# Tuning an antibody Fv against NrdH-redoxin

Target, bacterial NrdH-redoxin: MADTRLVIYSTPTCPYCKRAKEYLFRKGIPYAEHNVAADRDAAREMVKKSGQLSVPVITIDDKVIVGFNQTQLDRLLSTPRRALEPGAPSSGPGNNNRGLI

Starting heavy and light variable domains: VH: QVQLQESGPGLVQPSQSLSITCTVSGFSLTYYNVHWVRQSPGKGLEWLGVIFPNGLEVYNAAFISRLSISKDNSKSQVFFKMNSLQTNDTAIYFCVRSDMDGNYFDYWGQGTLVTVSA VL: DVLMTQTPLSLPVSLGDQASISCRSSQTFGPDNGSIGFEWYLQKPGQSPKLLIYKVSNRYSGVPDRFSGSGSGTDFTLKISRVEAADLGVYYCFQSFVTPPTFGGGTKLEIK

In silico complex, binder last:
């Protein structure tokens, strides 16, 4: 399995969060999810990264997407991986530590 | 029936602290944000801060040095405390509901007038 | 902070008139956001504000269809197709896309 480069900050009842996850599922894009209603540290990180008080907030590598912005998602997810390394969109471990707070 | 009700002192002298209690009913503080908004003739409606269901607090930077928000989920109460009041803090203070999903203020308290007067 | 400028400040009407209220933001929210935190509230005399329109154009539950919201970029409009006495009061636009959330200065809809 390729490493997940996409993180979504969400709640269980969020309609736009459900739409975003349905879009990602249809595209076959793996993602990690933080439930900000249950996880105070995740909620703090969401506000710090985005300046937004509400969900969804989506990060792809170092880029922050506020809300469900399909055009921006399409552009960022089309960023090519190295030509010699087929498969997953990202192999980098770069942001693994950010979700530990 | 969703309700929010503010209870505050009415009259405060300059340099004193303001404490307001928001009592909520018809919903749980473990699922909804409660915001504080004030309304004054000089500045209109101003957002002051929010407390999240999980207890995270976010403040308007203009007020962060003198404002604290806390809550007791089991009592259905949110507490607002602002220090060092001046006469331009005279306003109607509201507690207001939203959730993290909806981004909008669907229920407002009736508001409590706070007058800061020497 | 995002400045929300409403025009006009006062809008005198006769009952049954069409009314149009404008709000301009100092910062664009863009149509590609997917979720624009822009609302309209009505505050009737002696009452708290009440939500009318959320996410630019969606009517909140119980809001009559004579209310419509539109706009993009920095320019947003609330229209009331036939003003009724229950519609009188002060209308506020509001943005929550950028913290701190900010309100417009208000437009008073009143009988001329």
């Amino acid at each position: 399995m390729a490493d997940t480069r996409l993180v979504i900050y969400s709640t269980p009842t969020c309609p736009y969060c459900k739409r975003a996850k349905e879009y990602l599922f249809r595209k076959g894009i793996p993602y990690a999810e933080h439930n900000v209603a249950a996880d105070r540290d995740a909620a703090r990180e969401m506000v710090k990264k985005s300046g937004q008080l509400s969900v969804p907030v989506i990060t792809i590598d170092d880029k922050v997407i506020v809300g469900f912005n399909q055009t921006q998602l399409d552009r960022l997810l089309s960023t090519p991986r190295r030509a010699l390394e087929p498969g997953a969109p990202s192999s980098g471990p770069g942001n693994n530590n950010r979700g530990l707070i | 029936q969703v309700q929010l009700q503010e209870s505050g002192p009415g009259l405060v002298q300059p340099s004193q602290s303001l404490s307001i209690t928001c009592t909520v009913s018809g919903f749980s503080l473990t699922y909804y944000n409660v915001h504080w908004v004030r309304q004054s003739p000089g500045k209109g409606l101003e957002w002051l801060g929010v407390i999240f269901p999980n207890g995270l607090e976010v403040y308007n930077a203009a007020f962060i040095s003198r404002l604290s928000i806390s809550k007791d989920n089991s009592k259905s109460q949110v507490f607002f405390k602002m220090n060092s009041l001046q006469t331009n803090d005279t306003a109607i203070y509201f507690c207001v509901r939203s959730d993290m999903d909806g981004n909008y203020f669907d229920y407002w308290g009736q508001g409590t007038l706070v007058t800061v007067s020497a | 902070d995002v400045l929300m400028t409403q025009t006009p400040l006062s809008l005198p009407v006769s009952l049954g008139d069409q009314a149009s209220i404008s709000c301009r933001s100092s910062q664009t929210f863009g149509p590609d956001n997917g979720s624009i935190g822009f609302e309209w509230y009505l505050q009737k005399p002696g009452q708290s504000p009440k939500l009318l329109i959320y996410k630019v154009s969606n009517r909140y539950s119980g809001v009559p269809d004579r209310f419509s919201g539109s706009g993009s970029g920095t320019d947003f409009t609330l229209k009331i197709s036939r003003v009724e006495a229950a519609d009188l009061g002060v209308y506020y636009c509001f943005q929550s896309f950028v913290t701190p959330p900010t309100f417009g200065g208000g437009t008073k809809l009143e009988i001329k």

The site spans the target's T11–Y16 segment, the loop and helix from V36 to V47, the G51–V55 loop and the V64–Q72 stretch. Residues are numbered sequentially along each chain, not by an antibody scheme. All structures and binding effects here come from computation, not experiment. Each round mutates the incumbent, the best design so far.

## Round 1: heavy G102H, light P101L

What do larger side chains do in the two CDR3 loops?

Result: The modelled interaction gets stronger, and both mutations stay. Heavy H102 grazes target S54, where glycine had no steady contact. Light L101 rests against target L53, as proline did. Light T99 trades its hydrogen bond to the target G51 backbone for contact with L53. Better burial of that leucine may help, but neither mutation is tested alone.

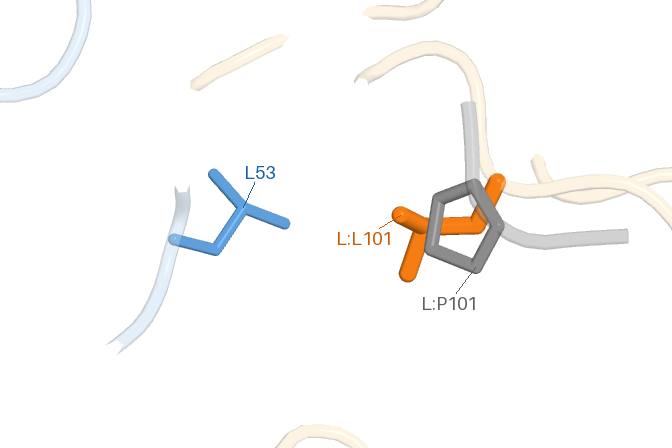
Light P101L beside target L53, with the old side chain gray, the new one orange and target residues blue. In every panel, a dashed line is a polar contact in that particular model; the description keeps to bonds found in a majority of the models.

## Round 2: heavy F52V, heavy L56T, light F97Y

What follows from shrinking two CDR-H2 residues and adding a hydroxyl in CDR-L3?

Result: Predicted affinity is far lower, and the incumbent stands. Heavy F52 had covered target A43 and L53, heavy L56 lay along R40, A43 and R44, and light F97 brushed G51 and Q52. The variant cannot be placed reliably, so lost hydrophobic cover is only a possible cause.

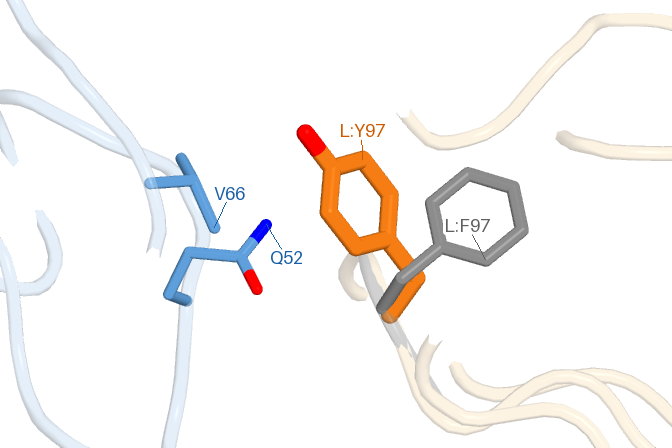
Light F97Y near target Q52 and V66, with the variant overlaid on the earlier pose.

## Round 3: heavy N54S

How does a shorter polar residue fare in CDR-H2?

Result: Serine is expected to help and is carried forward. The asparagine hydrogen-bonded to the target V36 backbone and, through its own backbone, to R40. Serine still touches R40 but forms a backbone-to-backbone bond with A37, which heavy P53 now also contacts. The smaller side chain probably lets the loop settle closer.

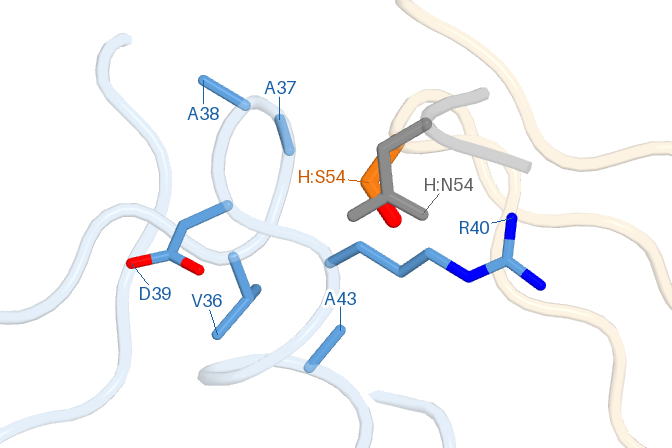
Heavy N54S beside target V36–R40 and A43.

## Round 4: heavy S54A, heavy L56D

What if CDR-H2 loses a hydroxyl and gains a charge?

Result: The pair is expected to hurt and is dropped. Heavy A54 touches target A38 and lacks serine's backbone bond to A37. Heavy D56 hydrogen-bonds to the target backbone from D41 to R44, but sits near the like charge of D41. Heavy E57 gains a salt bridge to R44, while heavy V58 leaves L53. Repulsion and lost packing may outweigh the new bonds.

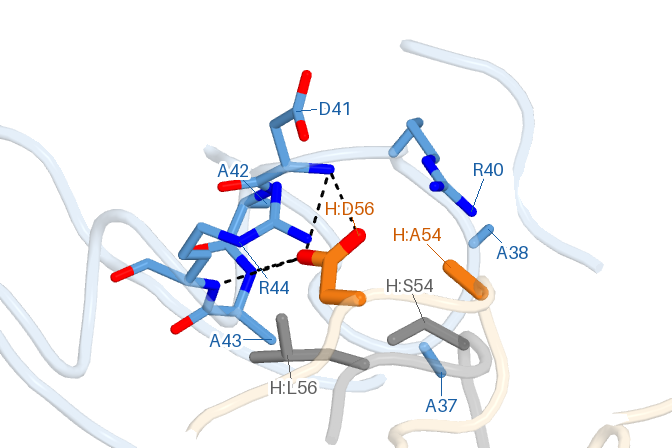
Heavy L56D and S54A against target A37, A38 and R40–R44.

## Round 5: light P31N

Does replacing a CDR-L1 proline matter?

Result: Predicted affinity is about the same, so proline stays. It had no steady target contact, and asparagine only skims V64, V66, N69 and Q72, apparently too lightly to count.

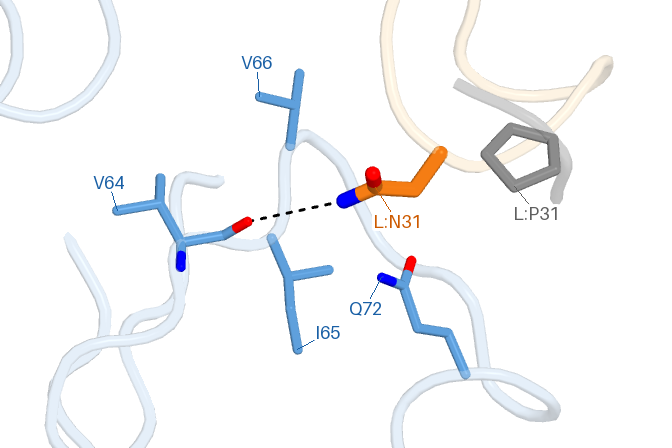
Light P31N near target V64–V66 and Q72, with the old binder overlaid on the new pose.

## Round 6: heavy N103H, light D32S, light S35Q

What comes of three polar swaps across CDR-H3 and CDR-L1?

Result: The modelled interaction gets weaker, and none is kept. Heavy H103 hydrogen-bonds to target S54, which asparagine only brushed. Light Q35 presses on Y16 and G67, where serine grazed G67 and F68. Light S32 loses aspartate's faint contact with N69, and light F97 loses a backbone bond to Q52. The contacts single out no cause.

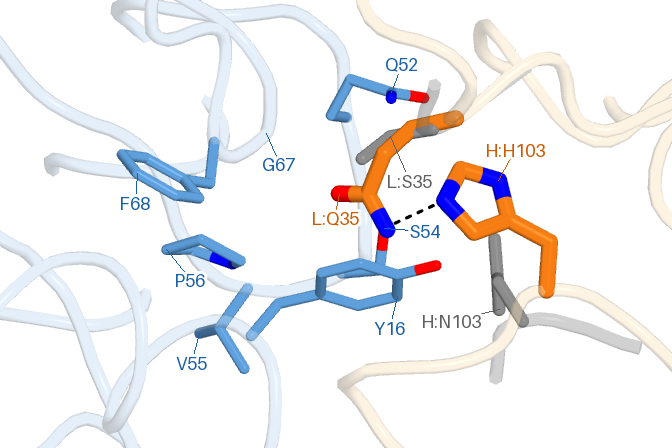
Light S35Q and heavy N103H with target Y16, Q52, S54 and G67.

## Round 7: heavy N103H

What does this histidine do alone?

Result: It is expected to hurt, so asparagine remains. The ring sits against target L53 and S54, both only lightly touched before. Added contact does not explain a loss, though the ring may be awkward to bury here. It could also account for the decline in round 6.

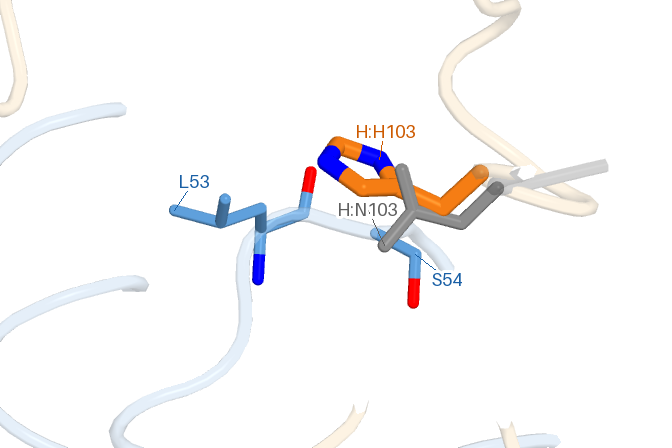
Heavy N103H beside target L53 and S54.

## Round 8: heavy D101N

Does the charge at this CDR-H3 position matter?

Result: The modelled interaction holds level, and the incumbent is unchanged. Aspartate and its neutral counterpart both lie against target C14, suggesting the charge contributes little.

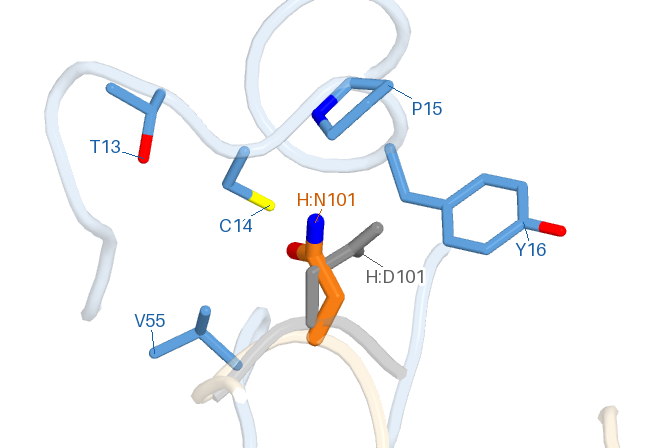
Heavy D101N near target T13–Y16 and V55.

## Round 9: heavy D101S, light P31N

How does serine at heavy 101 fare alongside the CDR-L1 asparagine?

Result: Predicted affinity is higher, and both join the incumbent. Heavy S101 replaces aspartate's packing on target C14 with glancing contacts to T13, C14, P15, S54 and V55. Light N31 just reaches N69, unlike proline. Since P31N alone and D101N were neutral, the smaller size of serine is the likelier cause, though the pair may cooperate.

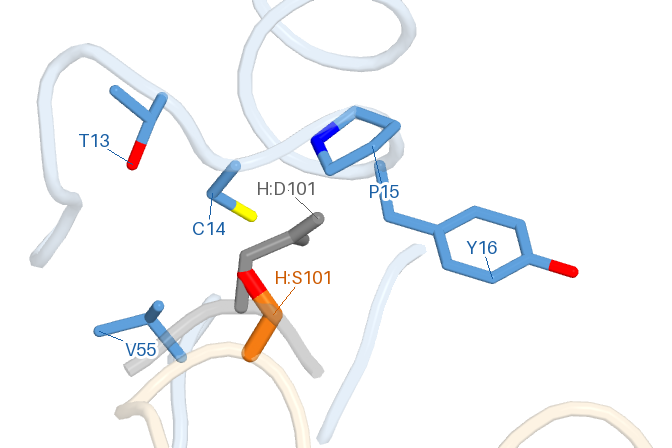
Heavy D101S near target T13–Y16 and V55.

## Round 10: heavy P53G, light N31F

What happens with glycine in CDR-H2 and an aromatic in CDR-L1?

Result: The modelled interaction gets much weaker, and both are discarded. Neither new residue holds a target contact, whereas heavy P53 touched A37 and light N31 grazed N69. Heavy S54 loses its backbone bond to A37, and heavy G55 and L56 let go of R40. Proline may brace this loop, although the phenylalanine could share the blame.

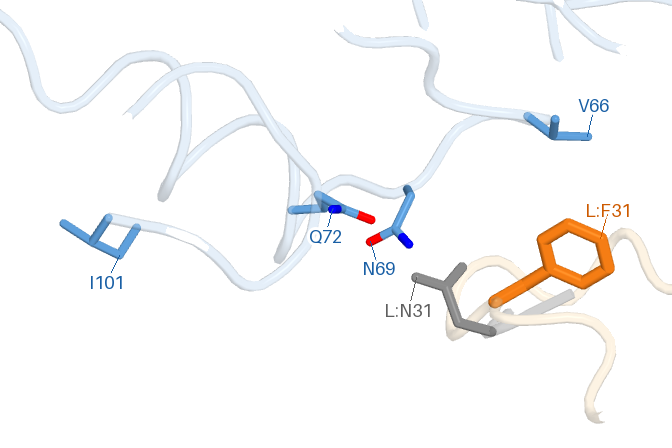
Light N31F with target V66, N69, Q72 and I101.

## Round 11: heavy F52L, light F38L, light T99V

What do aliphatic replacements do in CDR-H2, CDR-L1 and CDR-L3?

Result: Together they are expected to help, and all are carried forward. Heavy L52 only grazes target A43, giving up phenylalanine's packing on A43, V47 and L53. Light 38 has no steady target contact either way. Light V99 keeps threonine's contact with L53 and adds a backbone-to-backbone bond with G51.

Elsewhere, heavy M100 gains packing on target V55, and light N31 bonds to Q52 and touches V66, as light F97 loses its Q52 backbone bond and V66 contact. The interface seems to reseat, and no single mutation can be credited.

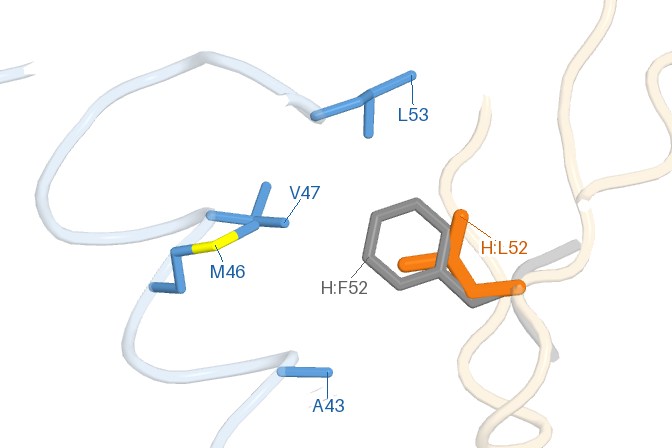
Heavy F52L among target A43, M46, V47 and L53.

## Round 12: light V98I

Does an extra carbon in CDR-L3 register?

Result: Predicted affinity hardly moves, and valine stays. Valine brushes target G51, while isoleucine brushes G99 in the target's tail. Light N31 loses its hydrogen bond to Q52, evidently at little cost.

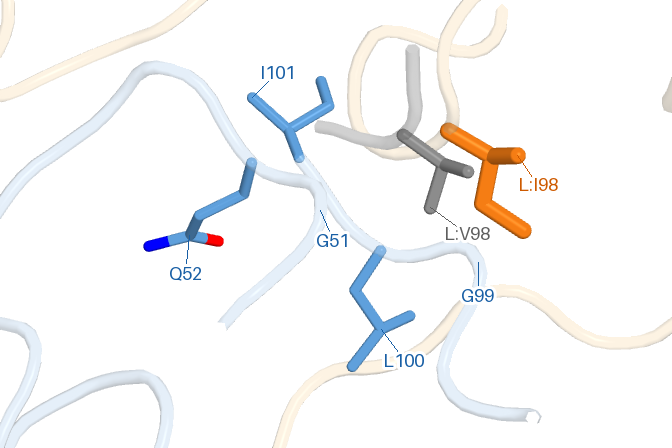
Light V98I with target G51, Q52 and G99–I101.

## Round 13: heavy L52F, heavy S101G, light F97H

How does restoring phenylalanine combine with glycine in CDR-H3 and histidine in CDR-L3?

Result: Predicted affinity is lower, so the set is rejected. Heavy F52 spreads across target A43, M46, V47 and L53, well beyond leucine's reach. Heavy G101 only skims C14, against which serine now packs, and light H97 swaps packing on Q52 for a backbone bond to it. Despite other gains, heavy M100 loses its packing on V55 and light N31 leaves Q52 and V66. This partly undoes the rearrangement of round 11, which may explain the loss.

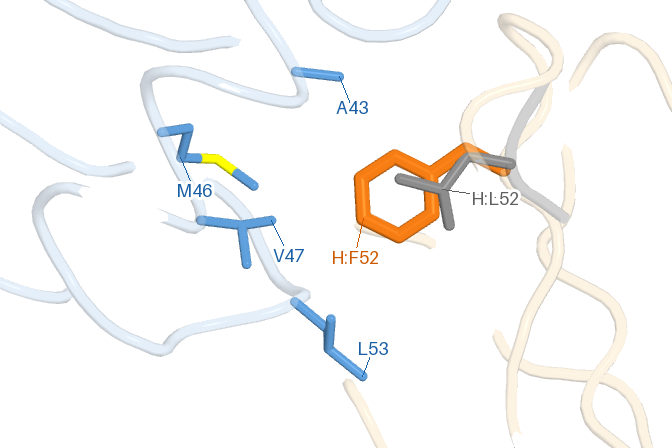
Heavy L52F among target A43, M46, V47 and L53.

## Round 14: light N33Q, light V98I

What does lengthening two light-chain side chains do?

Result: The modelled interaction is essentially unchanged, and neither is adopted. Light N33 touched target G67. Glutamine also reaches Y16 and F68 and bonds to the backbones of V66 and F68. Light I98 grazes G51 as valine did, and light N31 again loses its Q52 bond. The contacts do not show why the added reach brings no gain.

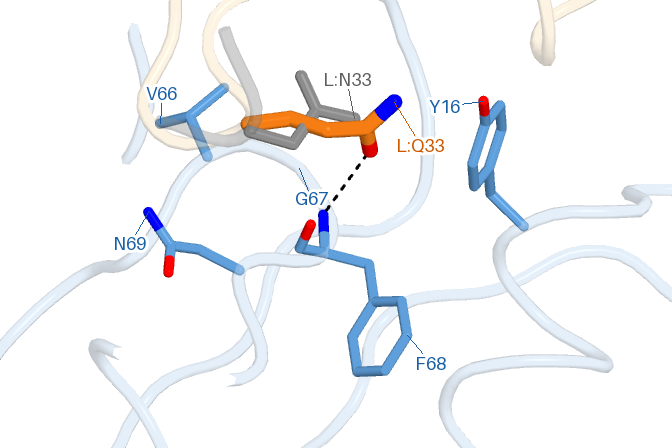
Light N33Q near target Y16 and V66–N69.

## Round 15: light D32W

How does tryptophan fare at this CDR-L1 position?

Result: It is expected to hurt, and aspartate is retained. In the incumbent, light D32 lies against target I65 and V66, bonds to the V66 backbone through both side chain and backbone, and makes a backbone bond to N69. Tryptophan contacts Q72 instead. Light N31 loses its Q52 bond and light N33 leaves G67, although light F97 regains its Q52 bond. The bulky ring probably pulls the loop off the target strand.

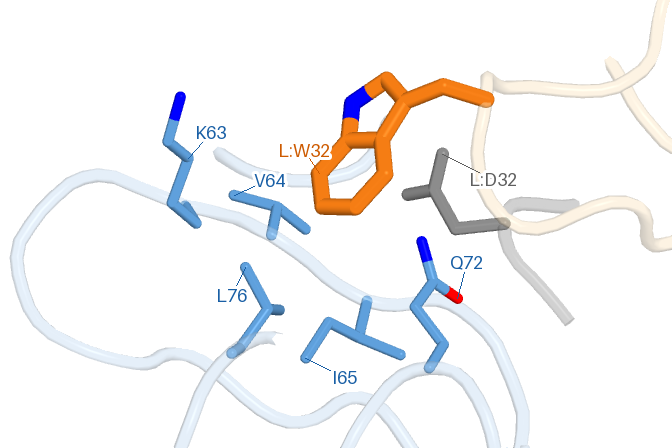
Light D32W with target K63–I65, Q72 and L76, with the old binder overlaid on the new pose.

## The final design

The best design comes from round 11: VH: QVQLQESGPGLVQPSQSLSITCTVSGFSLTYYNVHWVRQSPGKGLEWLGVILPSGLEVYNAAFISRLSISKDNSKSQVFFKMNSLQTNDTAIYFCVRSDMSHNYFDYWGQGTLVTVSA VL: DVLMTQTPLSLPVSLGDQASISCRSSQTFGNDNGSIGLEWYLQKPGQSPKLLIYKVSNRYSGVPDRFSGSGSGTDFTLKISRVEAADLGVYYCFQSFVVPLTFGGGTKLEIK

It carries heavy F52L, N54S, D101S and G102H, and light P31N, F38L, T99V and P101L. Its predicted affinity is far higher than at the start, and its interface is modelled with confidence.

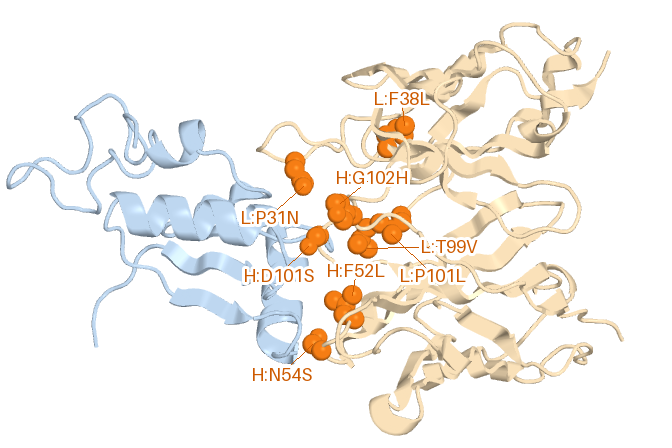
The final complex, with the target pale blue, the binder pale orange and side chains changed from the start as orange spheres.

## What does this target want from a binder?

The predictions favor aliphatic cover for target L53, supplied by heavy V50 and V58 and light V99. Along target A37–R44, they favor a compact CDR-H2, with heavy P53 and a small S54 against A37, hydrophobic L56 on the helix, and E57 in a salt bridge with R40. Heavy M100 fills the space by target T11, V36 and V55, next to a small serine at heavy 101 facing C14. Light D32 suits the exposed backbone of target V66, while light 98 accepts valine or isoleucine.

The predictions argue against histidine at heavy 103 and tryptophan at light 32. Glycine at heavy 53 and aspartate or threonine at heavy 56 also warrant caution, though each is tested only in combination. Extra contacts alone do not reliably raise predicted affinity, and a close fit between loop and target backbones appears to matter more.